# Reading a minibinder's interface with an AIG2-like protein

The target is a gamma-glutamylcyclotransferase AIG2-like domain-containing protein from Balneolaceae, possibly just one domain of it. All structures and changes in binding here come from computation, not experiment.

Target sequence: MNDRYIVVYGLLKSMYDNEAAVFVRKHCRLVGEATFPGYLYDLENYPGVIYDEDSPFTVFGELFQITGDRVALTSFLDEFENVGPRFEHPNEYRKEVIPVTVGDKIYEASCYLYNRNPDGLKLIESGRYENIHGTRK

The starting design, a minibinder of 81 residues: MSYEEIEERLERIIALLERYLEESKDSDDKEYQVSIEAALILARFTLERVKRGSDISRLISKLSFIESMVERIEEARRRQQ

The two are predicted to dock like this:
Amino acid sequence: MNDRYIVVYGLLKSMYDNEAAVFVRKHCRLVGEATFPGYLYDLENYPGVIYDEDSPFTVFGELFQITGDRVALTSFLDEFENVGPRFEHPNEYRKEVIPVTVGDKIYEASCYLYNRNPDGLKLIESGRYENIHGTRK
Amino acid sequence: MSYEEIEERLERIIALLERYLEESKDSDDKEYQVSIEAALILARFTLERVKRGSDISRLISKLSFIESMVERIEEARRRQQ
């Protein structure tokens, strides 16, 4: 049910032209800029986010609606984000459904949330990941 | 398995998938086309990581997954006539 929406906050945003970001835009419709309470961390070359309804910080991402082959896209994204039993545990990211706001509407969207201890990581207080040189590990 | 062996396999896979993708433009099977695109992107991404010397165990795991995708693509290709 909730697999029709994904929210991205990092290297898959529409500002990026890497092949994975282009693939997302090819098979999804951009709904708009999404916001949710949480903590956006700089992992040096790519970001990670923790969702927390009590956070004083706002994370800014993009909401996409899947218009193409949902299974193919979600399988691709899981592999791209190294999510699953084949990867070291704890996996760096965990896929979860979170509530996000676009305009005056709330959507339930899948998100790749940071799944390790964030202690010592650099907080991006603006909530916006904008590093043009970012690349996934 | 060595970085060189992983690189050689990925280069062969990328060349194969590029050919299959071009060929698939004559097909009306969109799911087949998408599966080729996905495998190709993952293969290119993984090749980049081989060249950077990323963790070899992870690279072997990703190569195995990509090879499984190619097997399924070849099965589907046979159905395209």
């Amino acid at each position: 049910m909730n697999d029709r929406y994904i929210v991205v906050y990092g290297l898959l945003k529409s500002m990026y032209d890497n092949e994975a970001a282009v693939f997302v835009r090819k098979h999804c419709r951009l709904v708009g800029e999404a916001t949710f309470p949480g903590y956006l961390y700089d992992l040096e070359n790519y970001p990670g986010v923790i969702y927390d309804e009590d956070s004083p910080f706002t994370v800014f991402g993009e909401l996409f609606q899947i218009t193409g082959d949902r299974v193919a896209l979600t399988s691709f994204l899981d592999e791209f984000e190294n999510v699953g039993p084949r990867f070291e545990h704890p996996n760096e990211y965990r896929k979860e459904v979170i509530p996000v706001t676009v305009g005056d509407k709330i959507y339930e969207a899948s998100c790749y949330l940071y799944n390790r201890n964030p202690d010592g990581l650099k907080l991006i207080e603006s909530g916006r990941y904008e590093n043009i040189h970012g690349t996934r590990k | 398995m060595s970085y060189e062996e992983i690189e050689e396999r990925l280069e062969r896979i990328i060349a194969l998938l590029e050919r299959y993708l071009e060929e698939s433009k004559d097909s009306d099977d969109k799911e087949y086309q998408v599966s080729i695109e996905a495998a190709l992107i993952l293969a290119r991404f993984t090749l980049e990581r081989v060249k950077r010397g990323s963790d070899i165990s992870r690279l072997i795991s990703k190569l195995s997954f990509i090879e499984s995708m190619v097997e399924r693509i070849e099965e589907a290709r046979r159905r395209q006539q």

The binder's helix 2 lies across the target's F23, F76 and F80, with salt bridges to the target's E19 and K26. Helix 3 meets the target's E79 and the loop bearing N82 and R86. Every mutation is in the binder, and each candidate is built on and compared with the running best, initially the starting design.

## 1. What happens with E31->T + R58->N?

The binder's E31 sits near the target's similarly charged D69, and R58 rests on the target's N82. Predicted binding is reduced. Both new side chains only graze the target, and the binder's K62 loses its salt bridge to E79, which may outweigh any relief from repulsion.

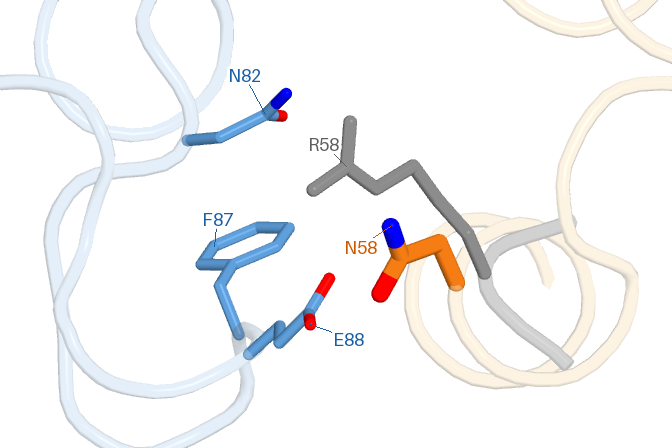
R58->N near the target's N82, F87 and E88, with the old side chain gray, the new one orange and target residues blue. Dashes in these pictures mark polar contacts in a single prediction; only those that persist from model to model count as bonds in the text.

## 2. How does E37->Q + F65->H fare?

E37, on helix 2, lies against the target's F23 and pairs with its K26; F65, on helix 3, covers the target's E79 and R86. The candidate is predicted to bind far worse and has no reliable placement. Losing either the charge or the nonpolar ring could be responsible.

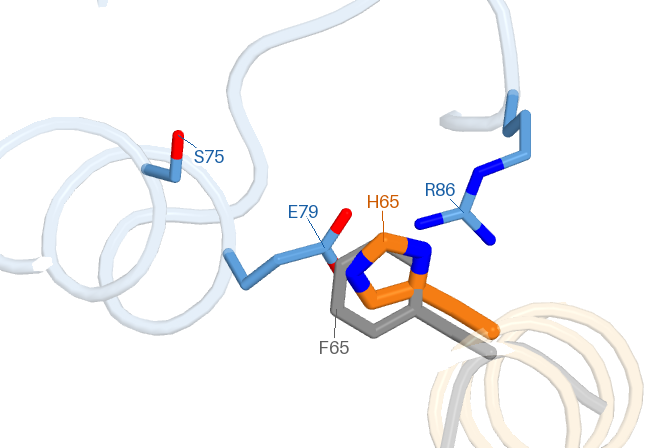
F65->H beside the target's S75, E79 and R86.

## 3. What about E37->G + R52->I?

E37 supplies the salt bridge to the target's K26, while R52 hydrogen-bonds to the backbone of the target's R136. Predicted binding is sharply reduced, and the arrangement of the complex is uncertain. Neither replacement can make those side-chain bonds, and glycine may also loosen helix 2.

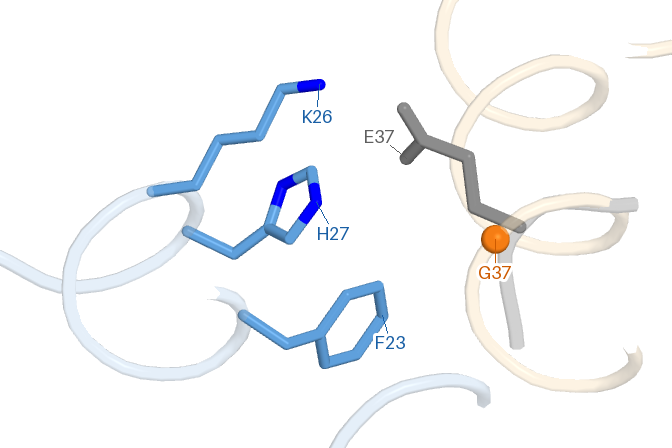
E37->G with the target's F23, K26 and H27.

## 4. What follows from A38->E + R49->W + K62->A?

A38 skims the target's F23 and F76, R49 hydrogen-bonds to its T135 and R136, and K62 bonds to its E79 and N82. The combination is predicted to impair binding severely. No trustworthy pose emerges, perhaps because it removes polar anchors while putting a charge beside aromatic rings.

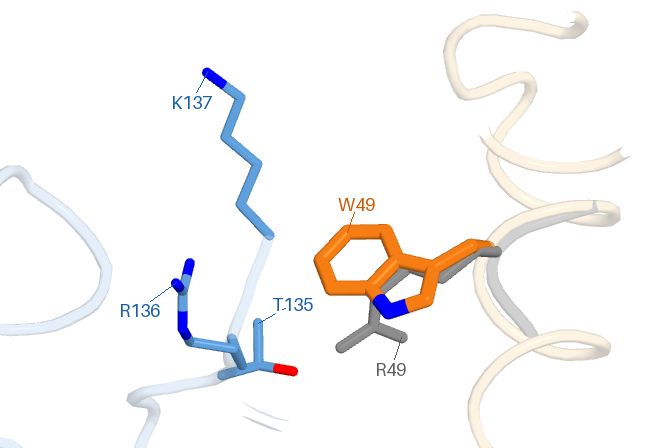
R49->W laid onto the earlier design's pose, by the target's T135, R136 and K137.

## 5. How does A38->S + L42->F + F65->R compare?

A38 and L42 face the target's F76, and both L42 and F65 lean on its E79. This candidate is predicted to bind much more weakly, without a dependable pose. Arginine might pair with E79, but it could also repel the target's R86; the mutations' separate effects are unknown.

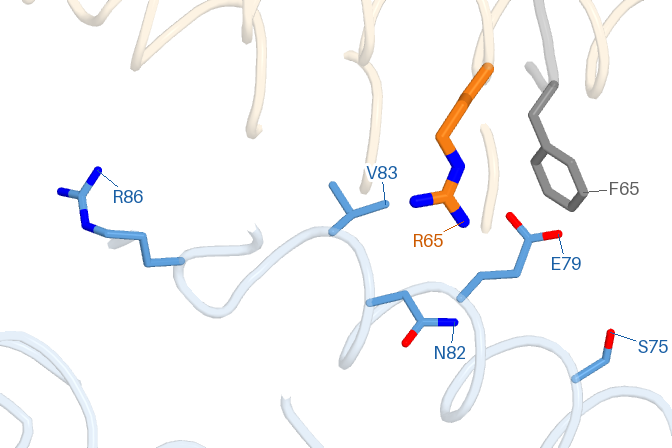
F65->R among the target's S75, E79, N82, V83 and R86.

## 6. What does I41->M + F45->L + F65->Y do?

I41 nestles against the target's E19, F23 and F76, F45 against its F80 and R136, and F65 against its E79 and R86. Predicted binding is greatly reduced, leaving the binder's position unclear. The substitutions are chemically mild, so precise shape may matter at one or more of these sites.

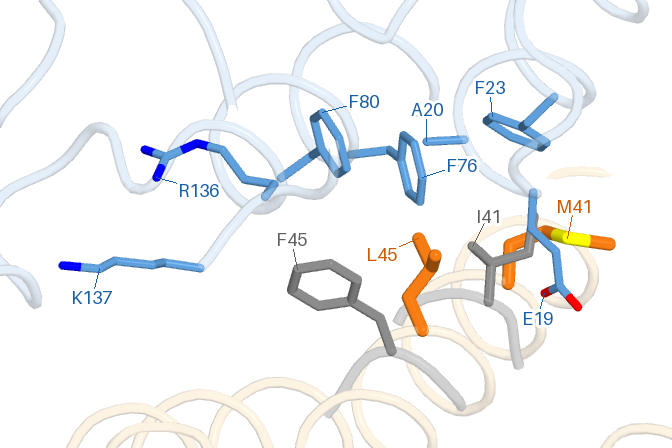
I41->M + F45->L with the target's E19, A20, F23, F76, F80, R136 and K137.

## 7. Where does R44->L + R52->K + F65->S lead?

R44 forms a salt bridge with the target's E19, R52 reaches the backbone of its R136, and F65 covers its E79. The result is predicted to bind far worse and cannot be placed with confidence. Leucine cannot pair with E19 and serine offers little surface, either of which could explain this.

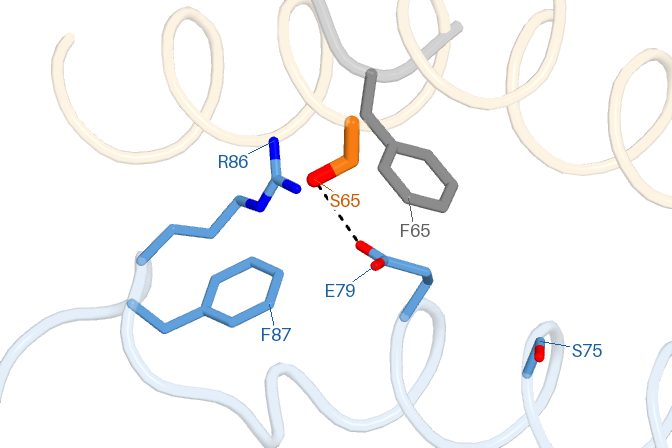
F65->S near the target's S75, E79, R86 and F87.

## 8. What comes of V34->A + A38->E + R49->K?

V34 touches the target's F23 and H27, A38 lies near its F23 and F76, and R49 bonds to its T135 and R136. Predicted binding is again heavily reduced, with no convincing pose. Trimming valine and adding glutamate plausibly spoil the nonpolar fit, though lysine may contribute.

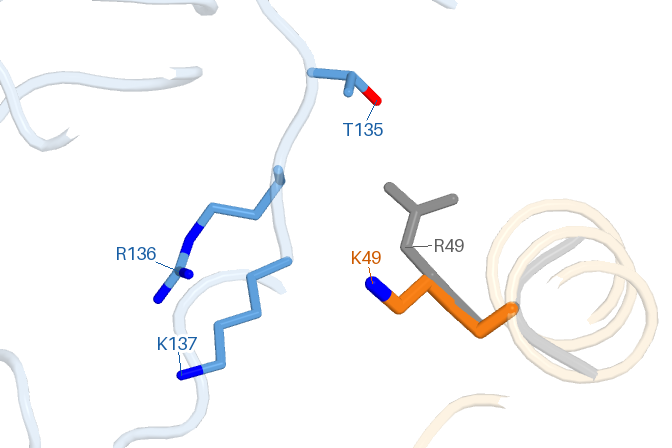
R49->K laid onto the earlier design's pose, near the target's T135, R136 and K137.

## 9. What is the effect of E31->I + R49->E?

E31 neighbors the target's acidic D69, and R49 donates hydrogen bonds to its T135 and R136 backbone. The pair is predicted to impair binding strongly. I31 merely brushes D69, E49 only grazes the target's K137, and the binder's K62 lets go of E79. Glutamate cannot replace arginine as a donor, which probably adds to the loss.

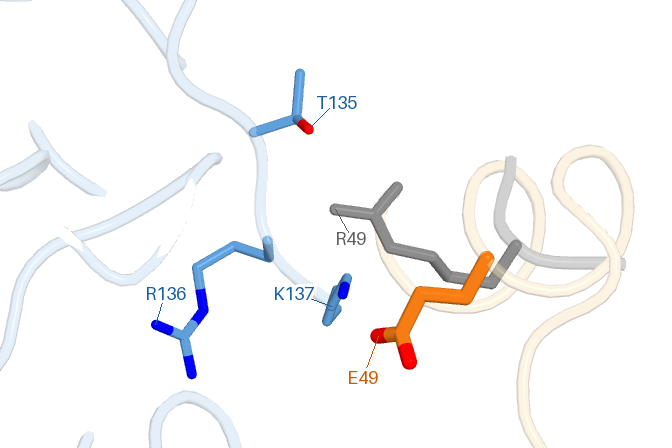
R49->E beside the target's T135, R136 and K137.

## 10. How does L42->H + F65->D turn out?

L42 rests on the target's F76 and E79, and F65 on its E79 and R86. The candidate is predicted to bind much worse, and its pose is unresolved. Both mutations swap nonpolar surface for polar groups, and aspartate may repel E79.

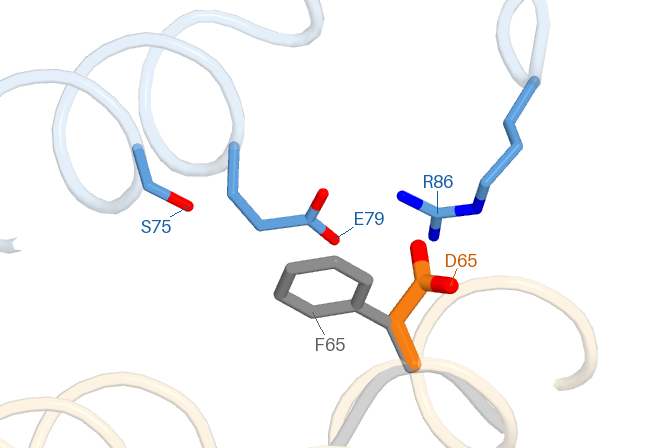
F65->D laid onto the earlier design's pose, with the target's S75, E79 and R86.

## 11. What about E37->M + R52->Q + R58->M?

E37 contacts the target's F23 and K26, R52 its R136 backbone, and R58 its N82. Predicted binding is reduced by a wide margin. M37 keeps F23 but loses K26, Q52 makes no lasting contact, and M58 settles on the target's F87. Nonpolar contact seems a poor trade for the lost polar bonds.

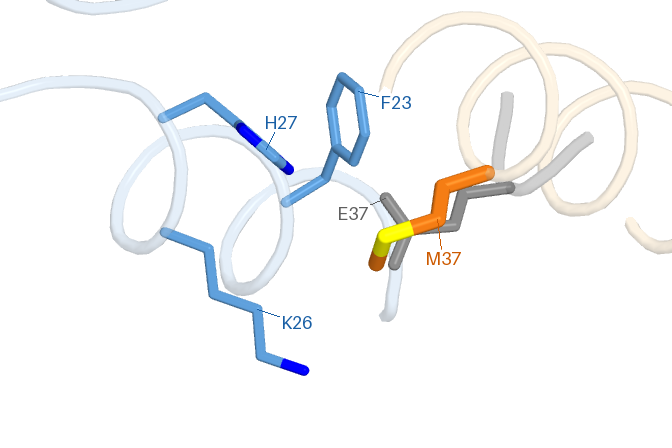
E37->M with the target's F23, K26 and H27.

## 12. What happens with E31->T + V34->M + R58->N?

E31 is close to the target's D69, V34 touches its F23 and H27, and R58 lies on its N82. Predicted binding is improved, making this the running best. T31 grazes D69 and N58 has no stable partner, but M34 keeps valine's contacts and extends to the target's D69, A72 and L73.

Only V34->M separates this from candidate 1, so methionine earns the credit. Its long, flexible side chain probably fills space that valine cannot reach.

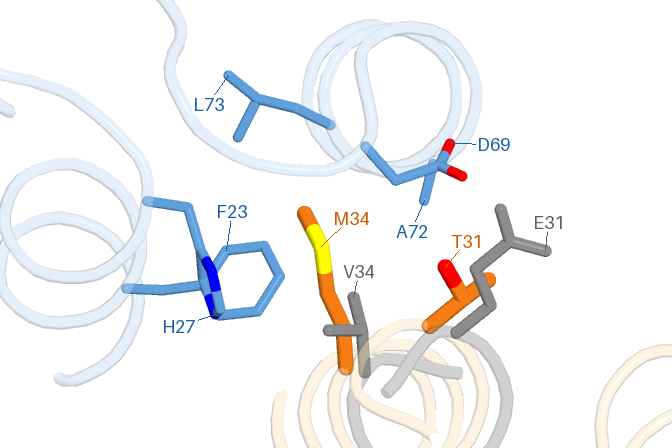
V34->M + E31->T among the target's F23, H27, D69, A72 and L73.

## 13. How does A38->N + L42->I fare?

In the new running best, A38 sits against the target's F23, and L42 against its F76 and E79. This variant is predicted to bind far more weakly, with no credible placement. Asparagine may be too large or polar here, and isoleucine branches closer to the backbone than leucine, possibly upsetting the fit.

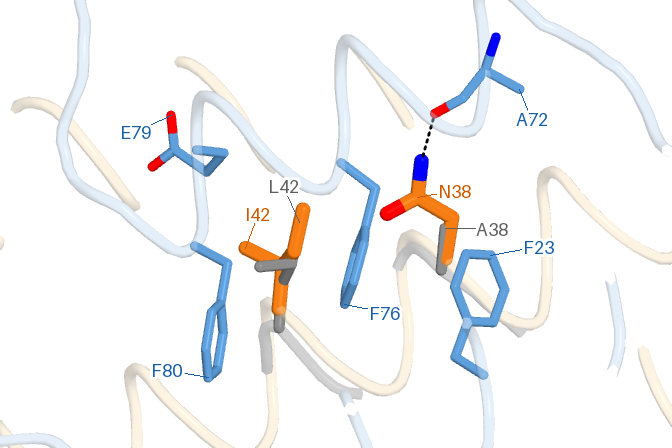
L42->I + A38->N near the target's F23, A72, F76, E79 and F80.

## 14. What does A38->V + L42->T + S61->F do?

A38 meets the target's F23, L42 meets its F76 and E79, and S61 hydrogen-bonds to its R86. Predicted binding is greatly reduced. V38 contacts F23 and F76, but T42 scarcely reaches F76 and F61 only brushes R86. The binder's R49 shifts its backbone bond from R136 to K137. Thinner packing at position 42 is one plausible cause.

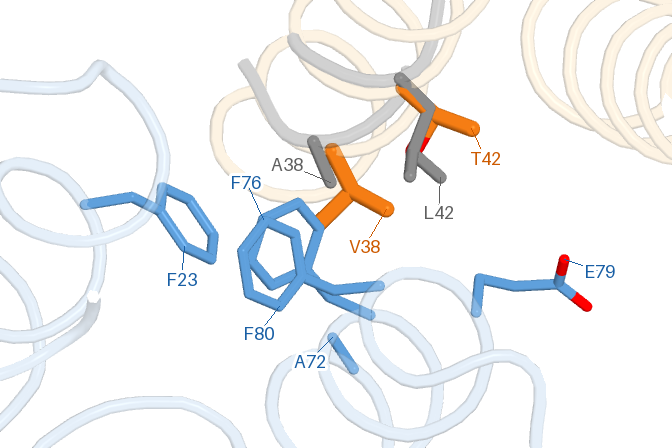
A38->V + L42->T with the target's F23, A72, F76, E79 and F80.

## 15. What follows from S61->G + I73->L?

Both lie on helix 3, where S61 hydrogen-bonds to the target's R86 and I73 has no persistent target contact. The candidate is predicted to bind more tightly and becomes the running best, keeping T31, M34 and N58.

G61 hardly touches R86, the binder's F65 also leaves it, and L73 stays clear of the target. Elsewhere, T31 gains a hydrogen bond to the target's D69, M34 reaches its G68, and K62 packs against its E79. The binder may sit a little differently, but the mutated residues' own contacts do not explain the gain, and neither can be credited alone.

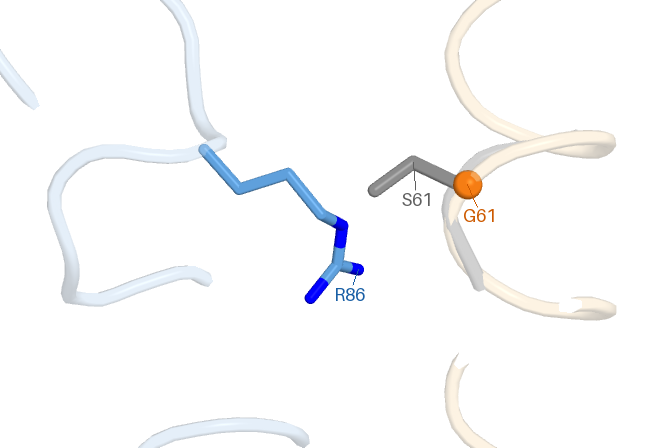
S61->G beside the target's R86.

## 16. How does M34->F + A38->F + K62->Y compare?

M34 spans the target's F23, H27, G68, D69, A72 and L73; A38 touches its F23 and F76; K62 contacts its E79, N82 and F87. These mutations are predicted to impair binding severely. F34 misses G68 and D69, F38 trades F23 for S75 and E79, and Y62 loses E79. The binder's T31 also parts from D69. Bulky rings may displace helix 2, compounding the lost salt bridge.

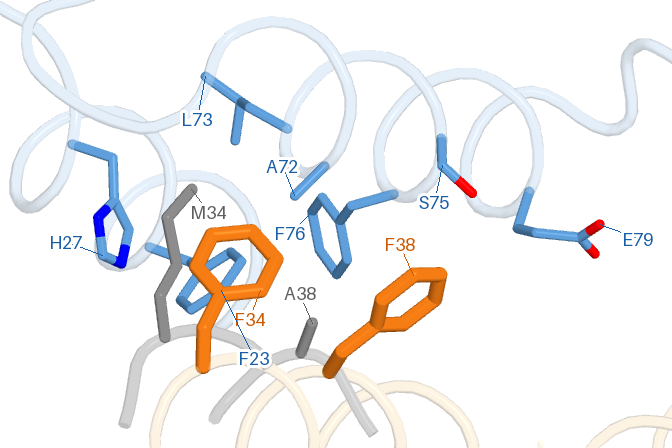
M34->F + A38->F among the target's F23, H27, A72, L73, S75, F76 and E79.

## 17. What comes of S35->Q + L42->F + K62->E?

S35 skims the target's A72, L42 lies on its F76, E79 and F80, and K62 pairs with its E79. The design is predicted to bind worse. Q35 and F42 keep the same partners, whereas E62 only grazes the target's R86, and the binder's R49 loses its bond to R136. Reversing the charge facing E79 is a likely contributor.

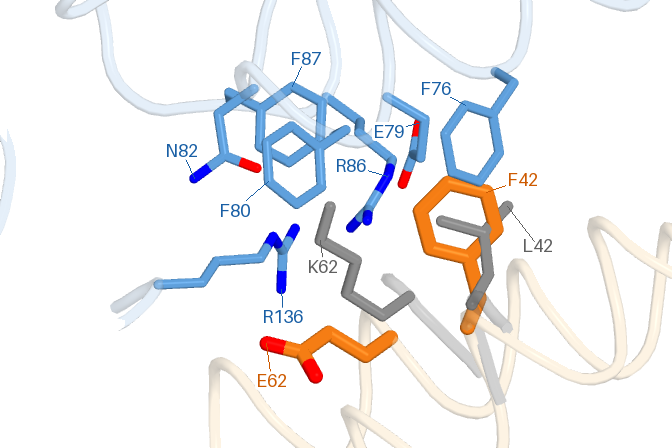
L42->F + K62->E with the target's F76, E79, F80, N82, R86, F87 and R136.

## 18. Where does R49->W + G61->Q lead?

R49 hydrogen-bonds to the backbone of the target's R136, and G61 lightly touches its R86. Predicted binding is reduced. Q61 makes a backbone hydrogen bond to R86, but W49 only skims the target's F80, R136 and K137. The binder's F45 shifts toward N18, E19 and A20, and K62 loses its salt bridge to E79. The new bond apparently cannot offset these losses.

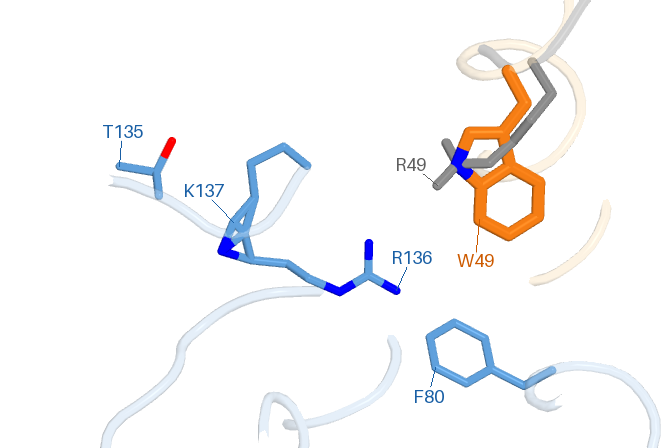
R49->W near the target's F80, T135, R136 and K137.

## Which design comes out best?

Candidate 15 carries E31->T + V34->M + R58->N + S61->G + I73->L. It is predicted to bind far better than the starting design, with a confidently modelled interface.

Final sequence: MSYEEIEERLERIIALLERYLEESKDSDDKTYQMSIEAALILARFTLERVKRGSDISNLIGKLSFIESMVERLEEARRRQQ

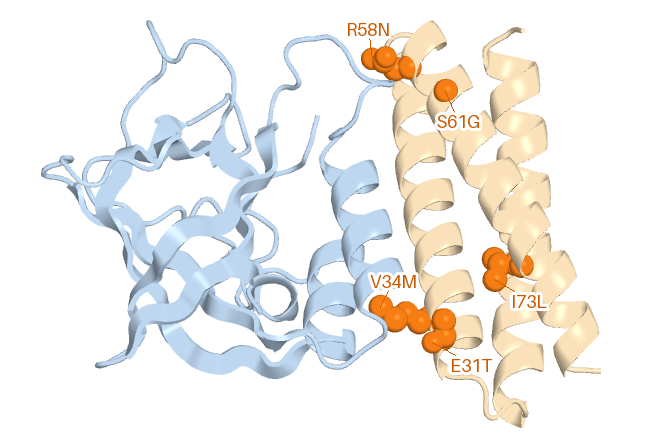
The whole final complex, with the target pale blue, the binder pale orange and side chains that differ from the start as orange spheres.

## What does this target want from a binder?

The predictions favor a nonpolar stripe along the binder's helix 2, covering the target's F23, F76 and F80: long, flexible M34, small A38, aliphatic I41 and L42, and aromatic F45. Methionine at 34 has the clearest support, since other positions changed only in combination.

Around that stripe, they favor complementary charges, with the binder's E37 facing the target's K26, R44 facing E19 and K62 facing E79. The binder's R49 donates a hydrogen bond to the target's R136 backbone, T31 bonds to D69, and F65 covers E79. Hydrogen bonds from position 61 to the target's R86 appear dispensable.

The predictions argue against larger or polar residues at binder position 38, polar ones at 42, removing the charge at 37, 49 or 62, and replacing F65, whose every substitution comes in a candidate with no reliable pose.